Student: The target is nucleoid-associated protein EHM28_07045 from Spirochaetales, or possibly one domain of it: MNPFDILKNLKNVQSKMAEMQAKLDTVIVTGTAGGGMASVTLNGKMEMLSLEISPDIFKEDDRVMLQDLVRAAYNDAQAKLKEQLRTEFSSVTGGMNIPGMDFPPGMFGA

The starting design is a 76-residue minibinder: SDIIAKMKAFFIAANIGLLIEFAKSSDFKNPPESEVYLEELSKLEKQAEKYIKENPGNKFLKRLLKIVRSLKKKLS

How does it sit on the target?

Tutor: The design has three helices, but the prediction cannot place it reliably on the target, so our first baseline has no dependable contacts. Every structure and change in binding we discuss is computed from modelled interfaces rather than measured.

Student: What does A14M, in the binder's first helix, do?

Tutor: It is predicted to leave binding about the same. The longer methionine reaches the target's Met96, Ile98 and Phe103, a chemically sensible hydrophobic match. Those contacts don't explain the lack of a gain, and the baseline keeps Ala14.

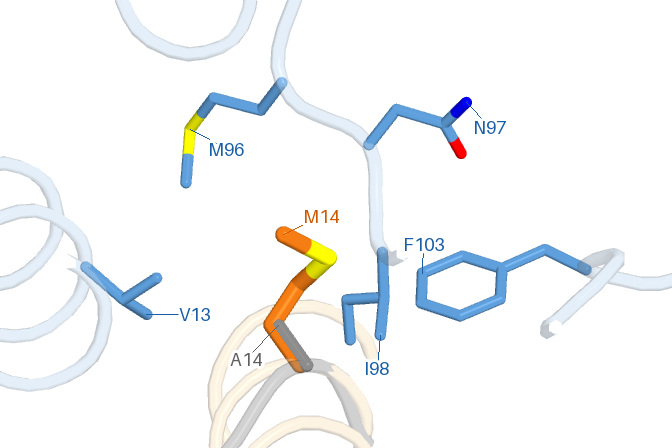
A14M with the old side chain in gray, the new one in orange, and target residues including Met96, Ile98 and Phe103 in blue. Here and below, any dashes link polar atoms that lie close in one sampled model; the discussion ignores those that don't recur across predictions.

Student: And D27E, in a binder loop?

Tutor: Predicted binding hardly changes. Glutamate keeps the negative charge and adds a little reach, but the binder's placement stays uncertain and the substitution is set aside.

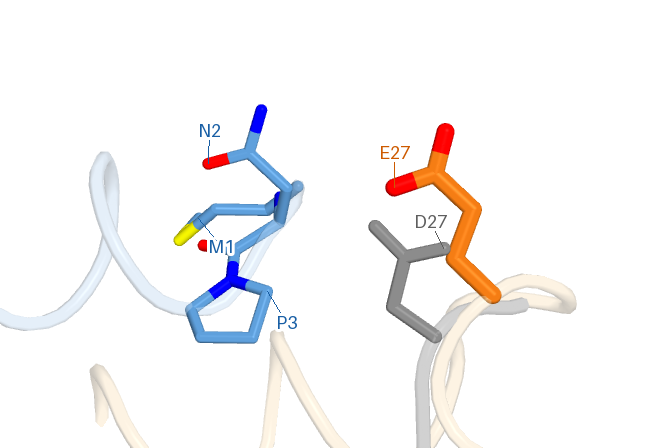
D27E with target residues Met1, Asn2 and Pro3.

Student: What about K6A, L18K and F22Y together in the first helix?

Tutor: This mutant is predicted to bind worse and is dropped. It removes one positive charge, puts another in place of a leucine, and adds a hydroxyl to an aromatic ring. With no reliable pose and simultaneous changes, the cause remains open.

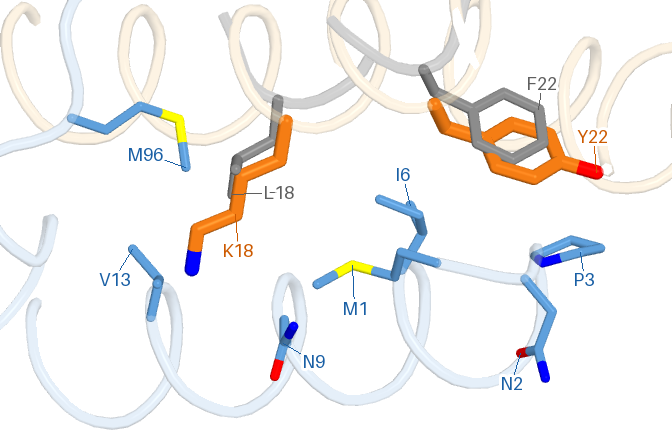
L18K and F22Y, with the old binder laid onto the new pose and target residues including Pro3, Ile6, Asn9 and Val13.

Student: What happens with L18R alone?

Tutor: It is predicted to impair binding, so Leu18 stays. There are no trustworthy contacts to compare, but this substitution is isolated. I infer that binder position 18 suits a hydrophobic side chain better than a long, charged one, which is costly to take out of water.

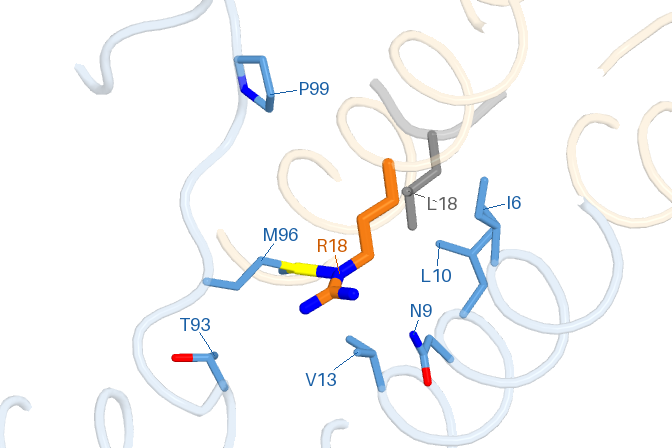
L18R with target residues including Ile6, Asn9, Leu10 and Val13.

Student: How does A13G fare, also in the first helix?

Tutor: The mutant is predicted to bind about as well as the baseline, which stands. Gly13 only grazes the target's Met101 and Phe103, suggesting that alanine's methyl group has little to contribute there.

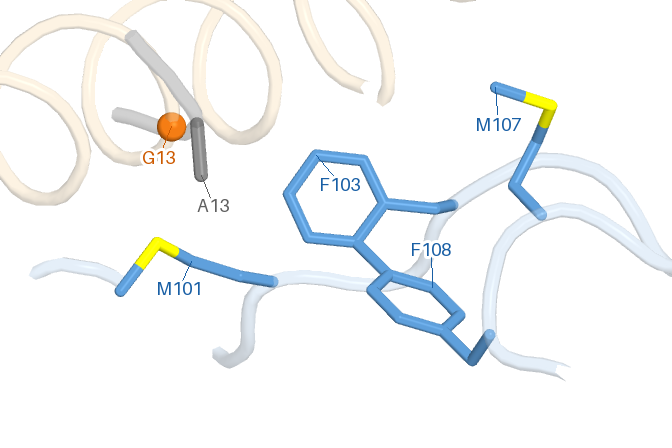
A13G with target residues Met101, Phe103, Met107 and Phe108.

Student: Suppose L18R comes with its neighbour L19I and the loop substitution N58Q?

Tutor: The combination is predicted to bind worse, and none of it is kept. The pose remains unresolved. L18R is unfavorable by itself and could account for the result, so we learn little about its two conservative companions.

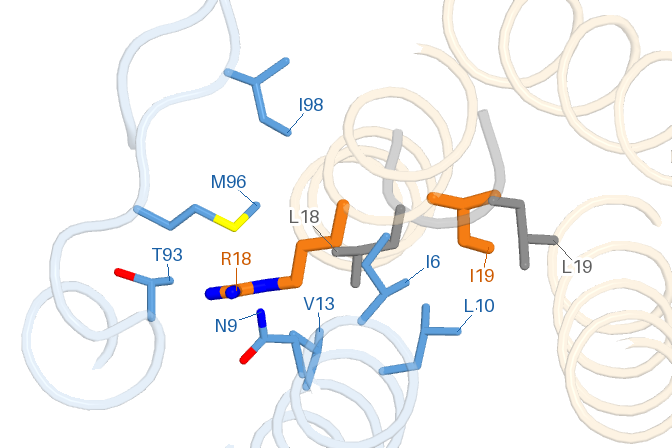
L18R and L19I with target residues including Ile6, Leu10, Val13 and Ile98.

Student: What about V36A in the second helix?

Tutor: No real change in binding is predicted. Alanine is smaller and generally more comfortable in a helix than valine, but neither version settles onto the target. Val36 remains.

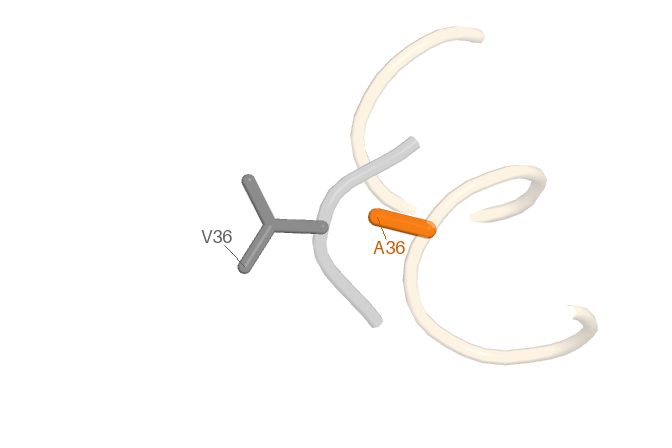
V36A, with no target residue close enough to be drawn.

Student: And E21D, back in the first helix?

Tutor: Predicted binding is again much the same. The acidic side chain gets shorter, with no dependable contacts before or after, and the baseline keeps its glutamate.

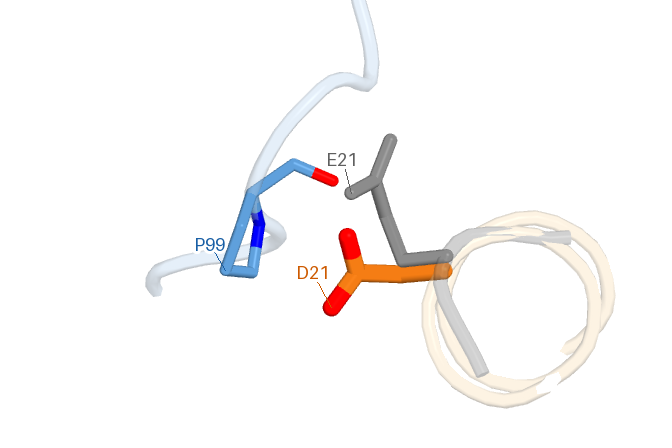
E21D, with the old binder laid onto the new pose and target residue Pro99.

Student: What does A9P do to that helix?

Tutor: It is predicted to impair binding and is discarded. Proline lacks the backbone hydrogen needed for helical hydrogen bonding and tends to cause a kink. A disturbed helix is a plausible reason, though there is no firm pose to support it.

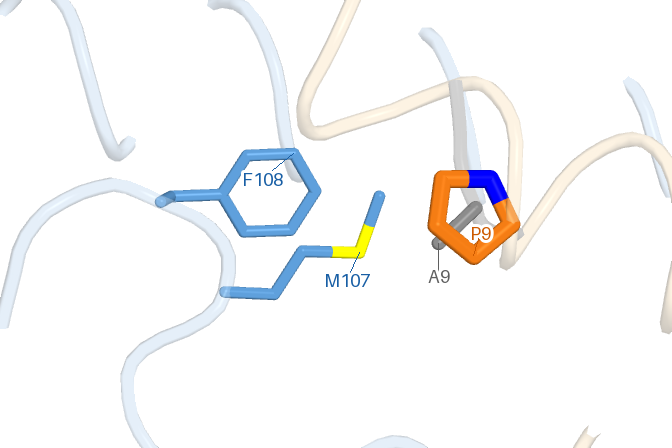
A9P with target residues Met107 and Phe108.

Student: How about I3T, near the start of the same helix?

Tutor: That mutant is predicted to bind worse, so Ile3 stays. Threonine is branched like isoleucine, but smaller and more polar. Without a defined interface, I can only infer that hydrophobic bulk is useful here.

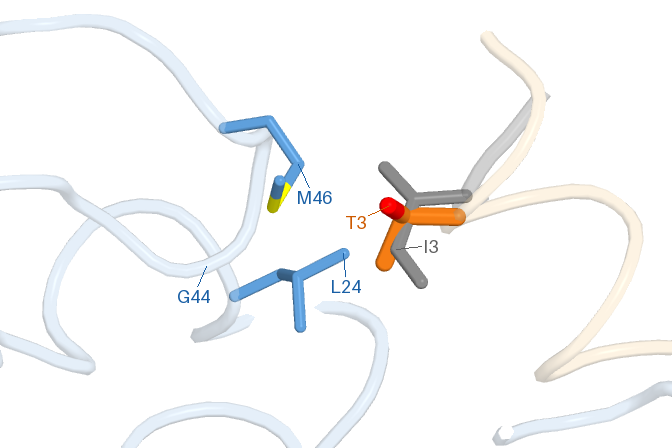
I3T, with the old binder laid onto the new pose and target residues Leu24, Gly44 and Met46.

Student: What if the first helix takes N15Y, G17L and L18N?

Tutor: Together they are predicted to impair binding, and the baseline holds. Positions 15 and 17 grow bulkier while position 18 turns polar. Losing Leu18 fits the earlier pattern, but the placement is uncertain and the added bulk could also matter.

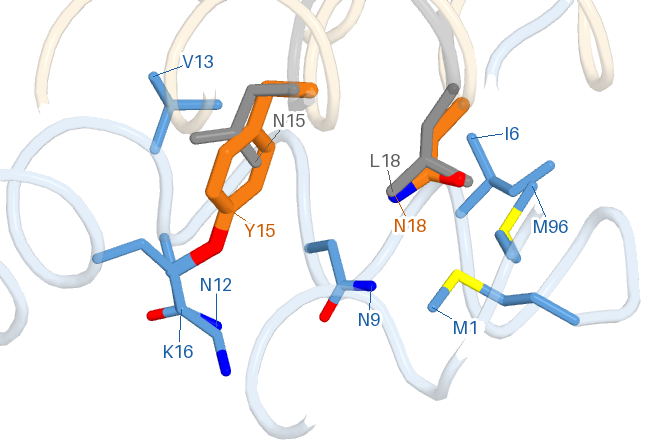
N15Y and L18N, with the old binder laid onto the new pose and target residues including Ile6, Asn9, Val13 and Lys16.

Student: And M7Q and F22N in the first helix, with F60L in the third?

Tutor: Worse binding is predicted, so these are left behind. Two hydrophobic side chains become polar amides, and position 60 loses its ring. That may remove surface needed for folding or for meeting the target, but no reliable contacts distinguish those possibilities.

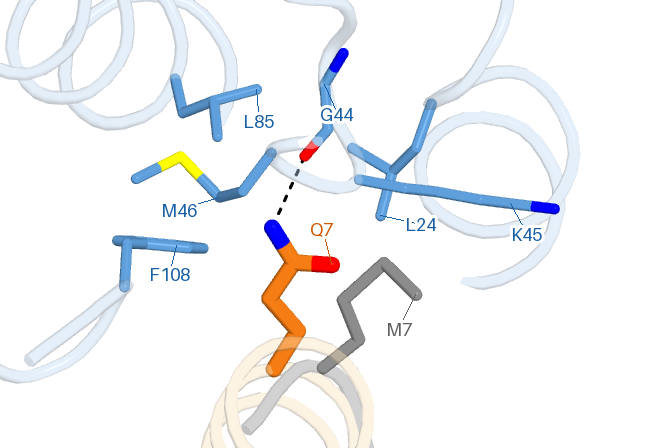
M7Q, with the old binder laid onto the new pose and target residues including Leu24, Met46, Leu85 and Phe108.

Student: What comes of L18D with the third-helix substitutions F60E and L75A?

Tutor: This mutant is also predicted to bind worse and is not kept. Acids replace two hydrophobic residues, and a leucine near the chain's end shrinks. Leu18 is lost once more, although the pose is unsettled and no single substitution can be blamed.

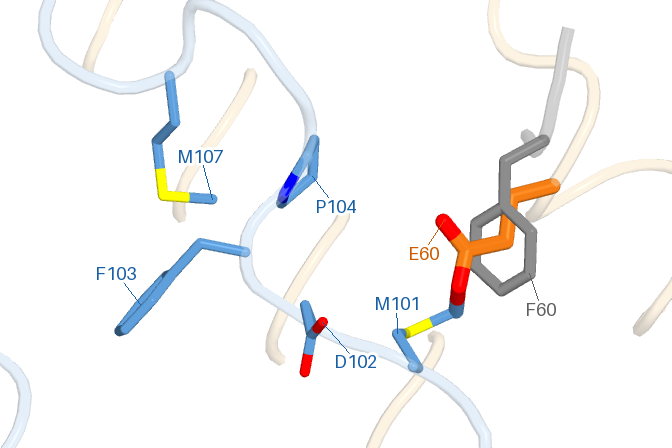
F60E with target residues including Met101, Asp102, Phe103 and Pro104.

Student: How about F11I and E21R in the first helix, plus E40D in the second?

Tutor: They are predicted to impair binding, leaving the starting design as the baseline. An aromatic ring disappears, a charge reverses and an acid shortens. Any of these could matter, and the modelled placement is too uncertain to say which.

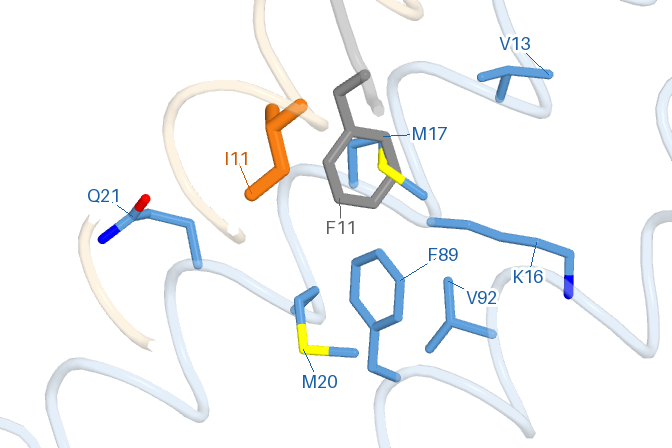
F11I with target residues including Lys16, Met17, Met20 and Phe89.

Student: What does S25V do, late in the first helix?

Tutor: It is predicted to make little difference to binding. Valine rests against the target's Pro3, a reasonable nonpolar pairing, but apparently not enough to help. Ser25 stays.

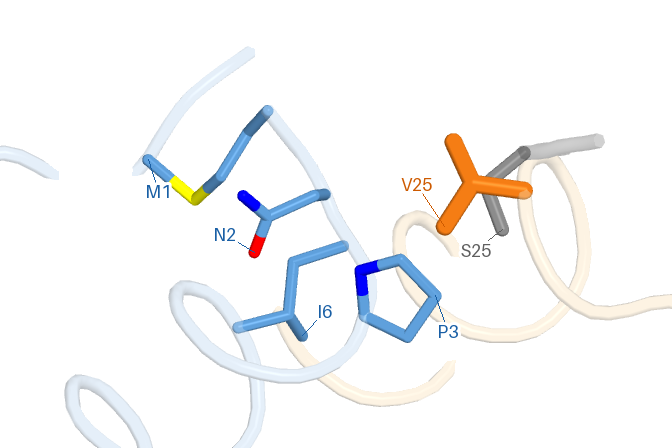
S25V with target residues Met1, Asn2, Pro3 and Ile6.

Student: And N15Q, in the middle of that helix?

Tutor: This mutant is predicted to bind far better and becomes the new baseline. Where the asparagine version has no settled placement, Gln15 lies against the target's Leu10 and hydrogen bonds to its Gln14. Glutamine carries the same amide on a chain one carbon longer, so the extra reach may allow both interactions.

The rest of the helix now has a readable interface too, with binder Met7, Phe11 and Leu19 meeting hydrophobic target residues. The large gain may reflect that whole arrangement settling into place, beyond the hydrogen bond itself.

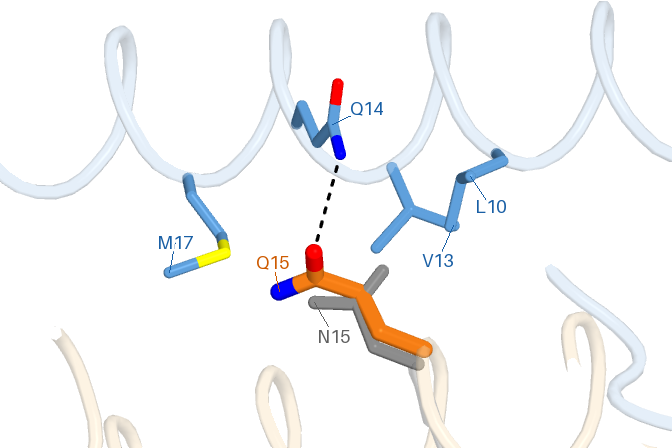
N15Q with target residues Leu10, Val13, Gln14 and Met17.

Student: On that baseline, what do F11L, L19F and S25T do in the first helix?

Tutor: They are predicted to impair binding severely, so the baseline keeps only N15Q. Binder Phe11 spans the target's Lys16, Met17, Met20, Phe89 and Thr93, whereas Leu11 retains just Met17. Phe19 meets target Leu10, as Leu19 does. Ser25 touches target Pro3 and hydrogen bonds to the backbone of Met1, while Thr25 merely brushes Met1.

Elsewhere, binder Ile4 and Met7 lose target Leu85, and binder Phe22 loses target Leu7. In exchange, binder Gln15 reaches target Val13, while binder Pro32 touches target Pro3 and binder Tyr37 hydrogen bonds to that proline's backbone. Losing the broad ring at position 11 is a tempting explanation, but it is not tested alone.

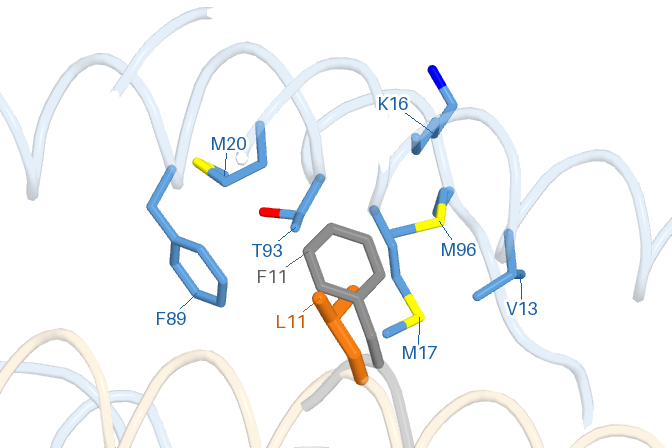
F11L with target residues including Lys16, Met17, Met20, Phe89 and Thr93.

Student: What about M7I and S25A in the first helix, with E35K in the second?

Tutor: This set is predicted to improve binding, and all three join N15Q in the baseline. Ile7 keeps methionine's contacts with the target's Met20, Phe89 and Phe108, but gives up Leu85. Ala25 stays against target Pro3 and loses the hydrogen bond to Met1. Position 35 has no persistent target contact with either charge, while binder Leu18 gains target Val13.

The contacts alone don't clearly explain the gain. Isoleucine is less flexible than methionine and alanine favors helices, so a steadier binding helix is possible, but the credit belongs to the set.

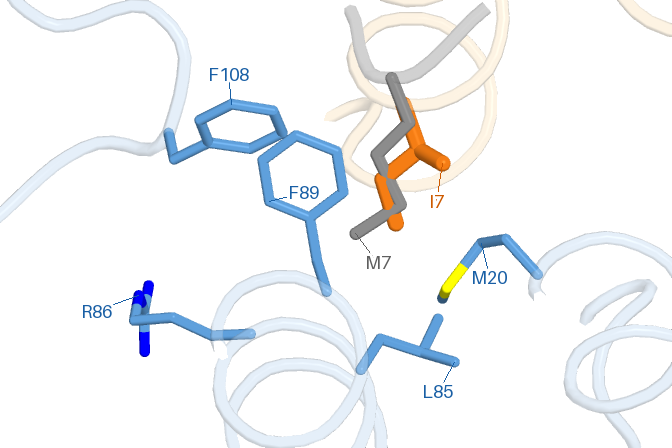
M7I with target residues including Met20, Leu85, Phe89 and Phe108.

Student: Which design is best overall?

Tutor: The one carrying M7I, N15Q, S25A and E35K. It has a confidently modelled interface and is predicted to bind far better than the start. Its sequence is: SDIIAKIKAFFIAAQIGLLIEFAKASDFKNPPESKVYLEELSKLEKQAEKYIKENPGNKFLKRLLKIVRSLKKKLS

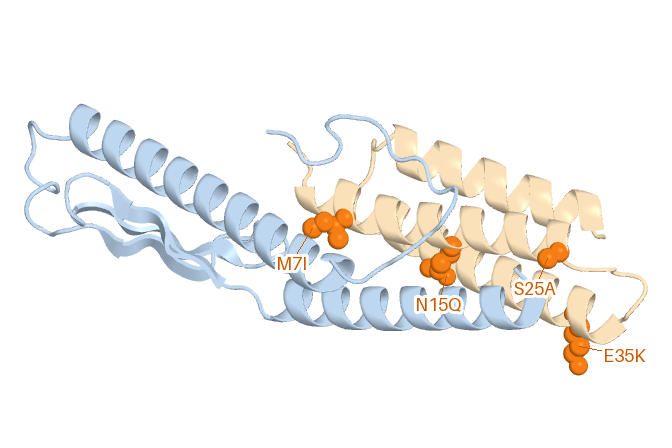
The whole final complex, with the target in pale blue, the binder in pale orange, and the side chains from M7I, N15Q, S25A and E35K as orange spheres.

Student: So what does this target want from a binder?

Tutor: The predictions favor a long, mostly hydrophobic face on the first helix. At one end, aliphatic Ile3, Ile4 and Ile7 together cover target residues including Met20, Leu24, Met46, Leu85 and Phe108. Aromatic rings occupy the middle, with Phe10 against the target's Phe89, Met96 and Phe103, and Phe11 against its Met17, Met20 and Phe89. Farther along, Leu18, Leu19, Phe22 and the small Ala25 cover the target's Pro3, Ile6, Leu7, Leu10 and Val13.

They also favor polar groups with suitable reach, most clearly glutamine at binder position 15, which pairs with target Gln14. In the final model, binder Glu40 also hydrogen bonds to Gln14 and forms a salt bridge with target Lys11, and binder Lys6 hydrogen bonds to the backbone of target Met107, though neither is tested alone.

The predictions argue against arginine at binder position 18, threonine at 3 and proline at 9. With less certainty, because those substitutions come in groups, they also disfavor other polar or charged residues at 18 and the loss of the aromatic ring at 11.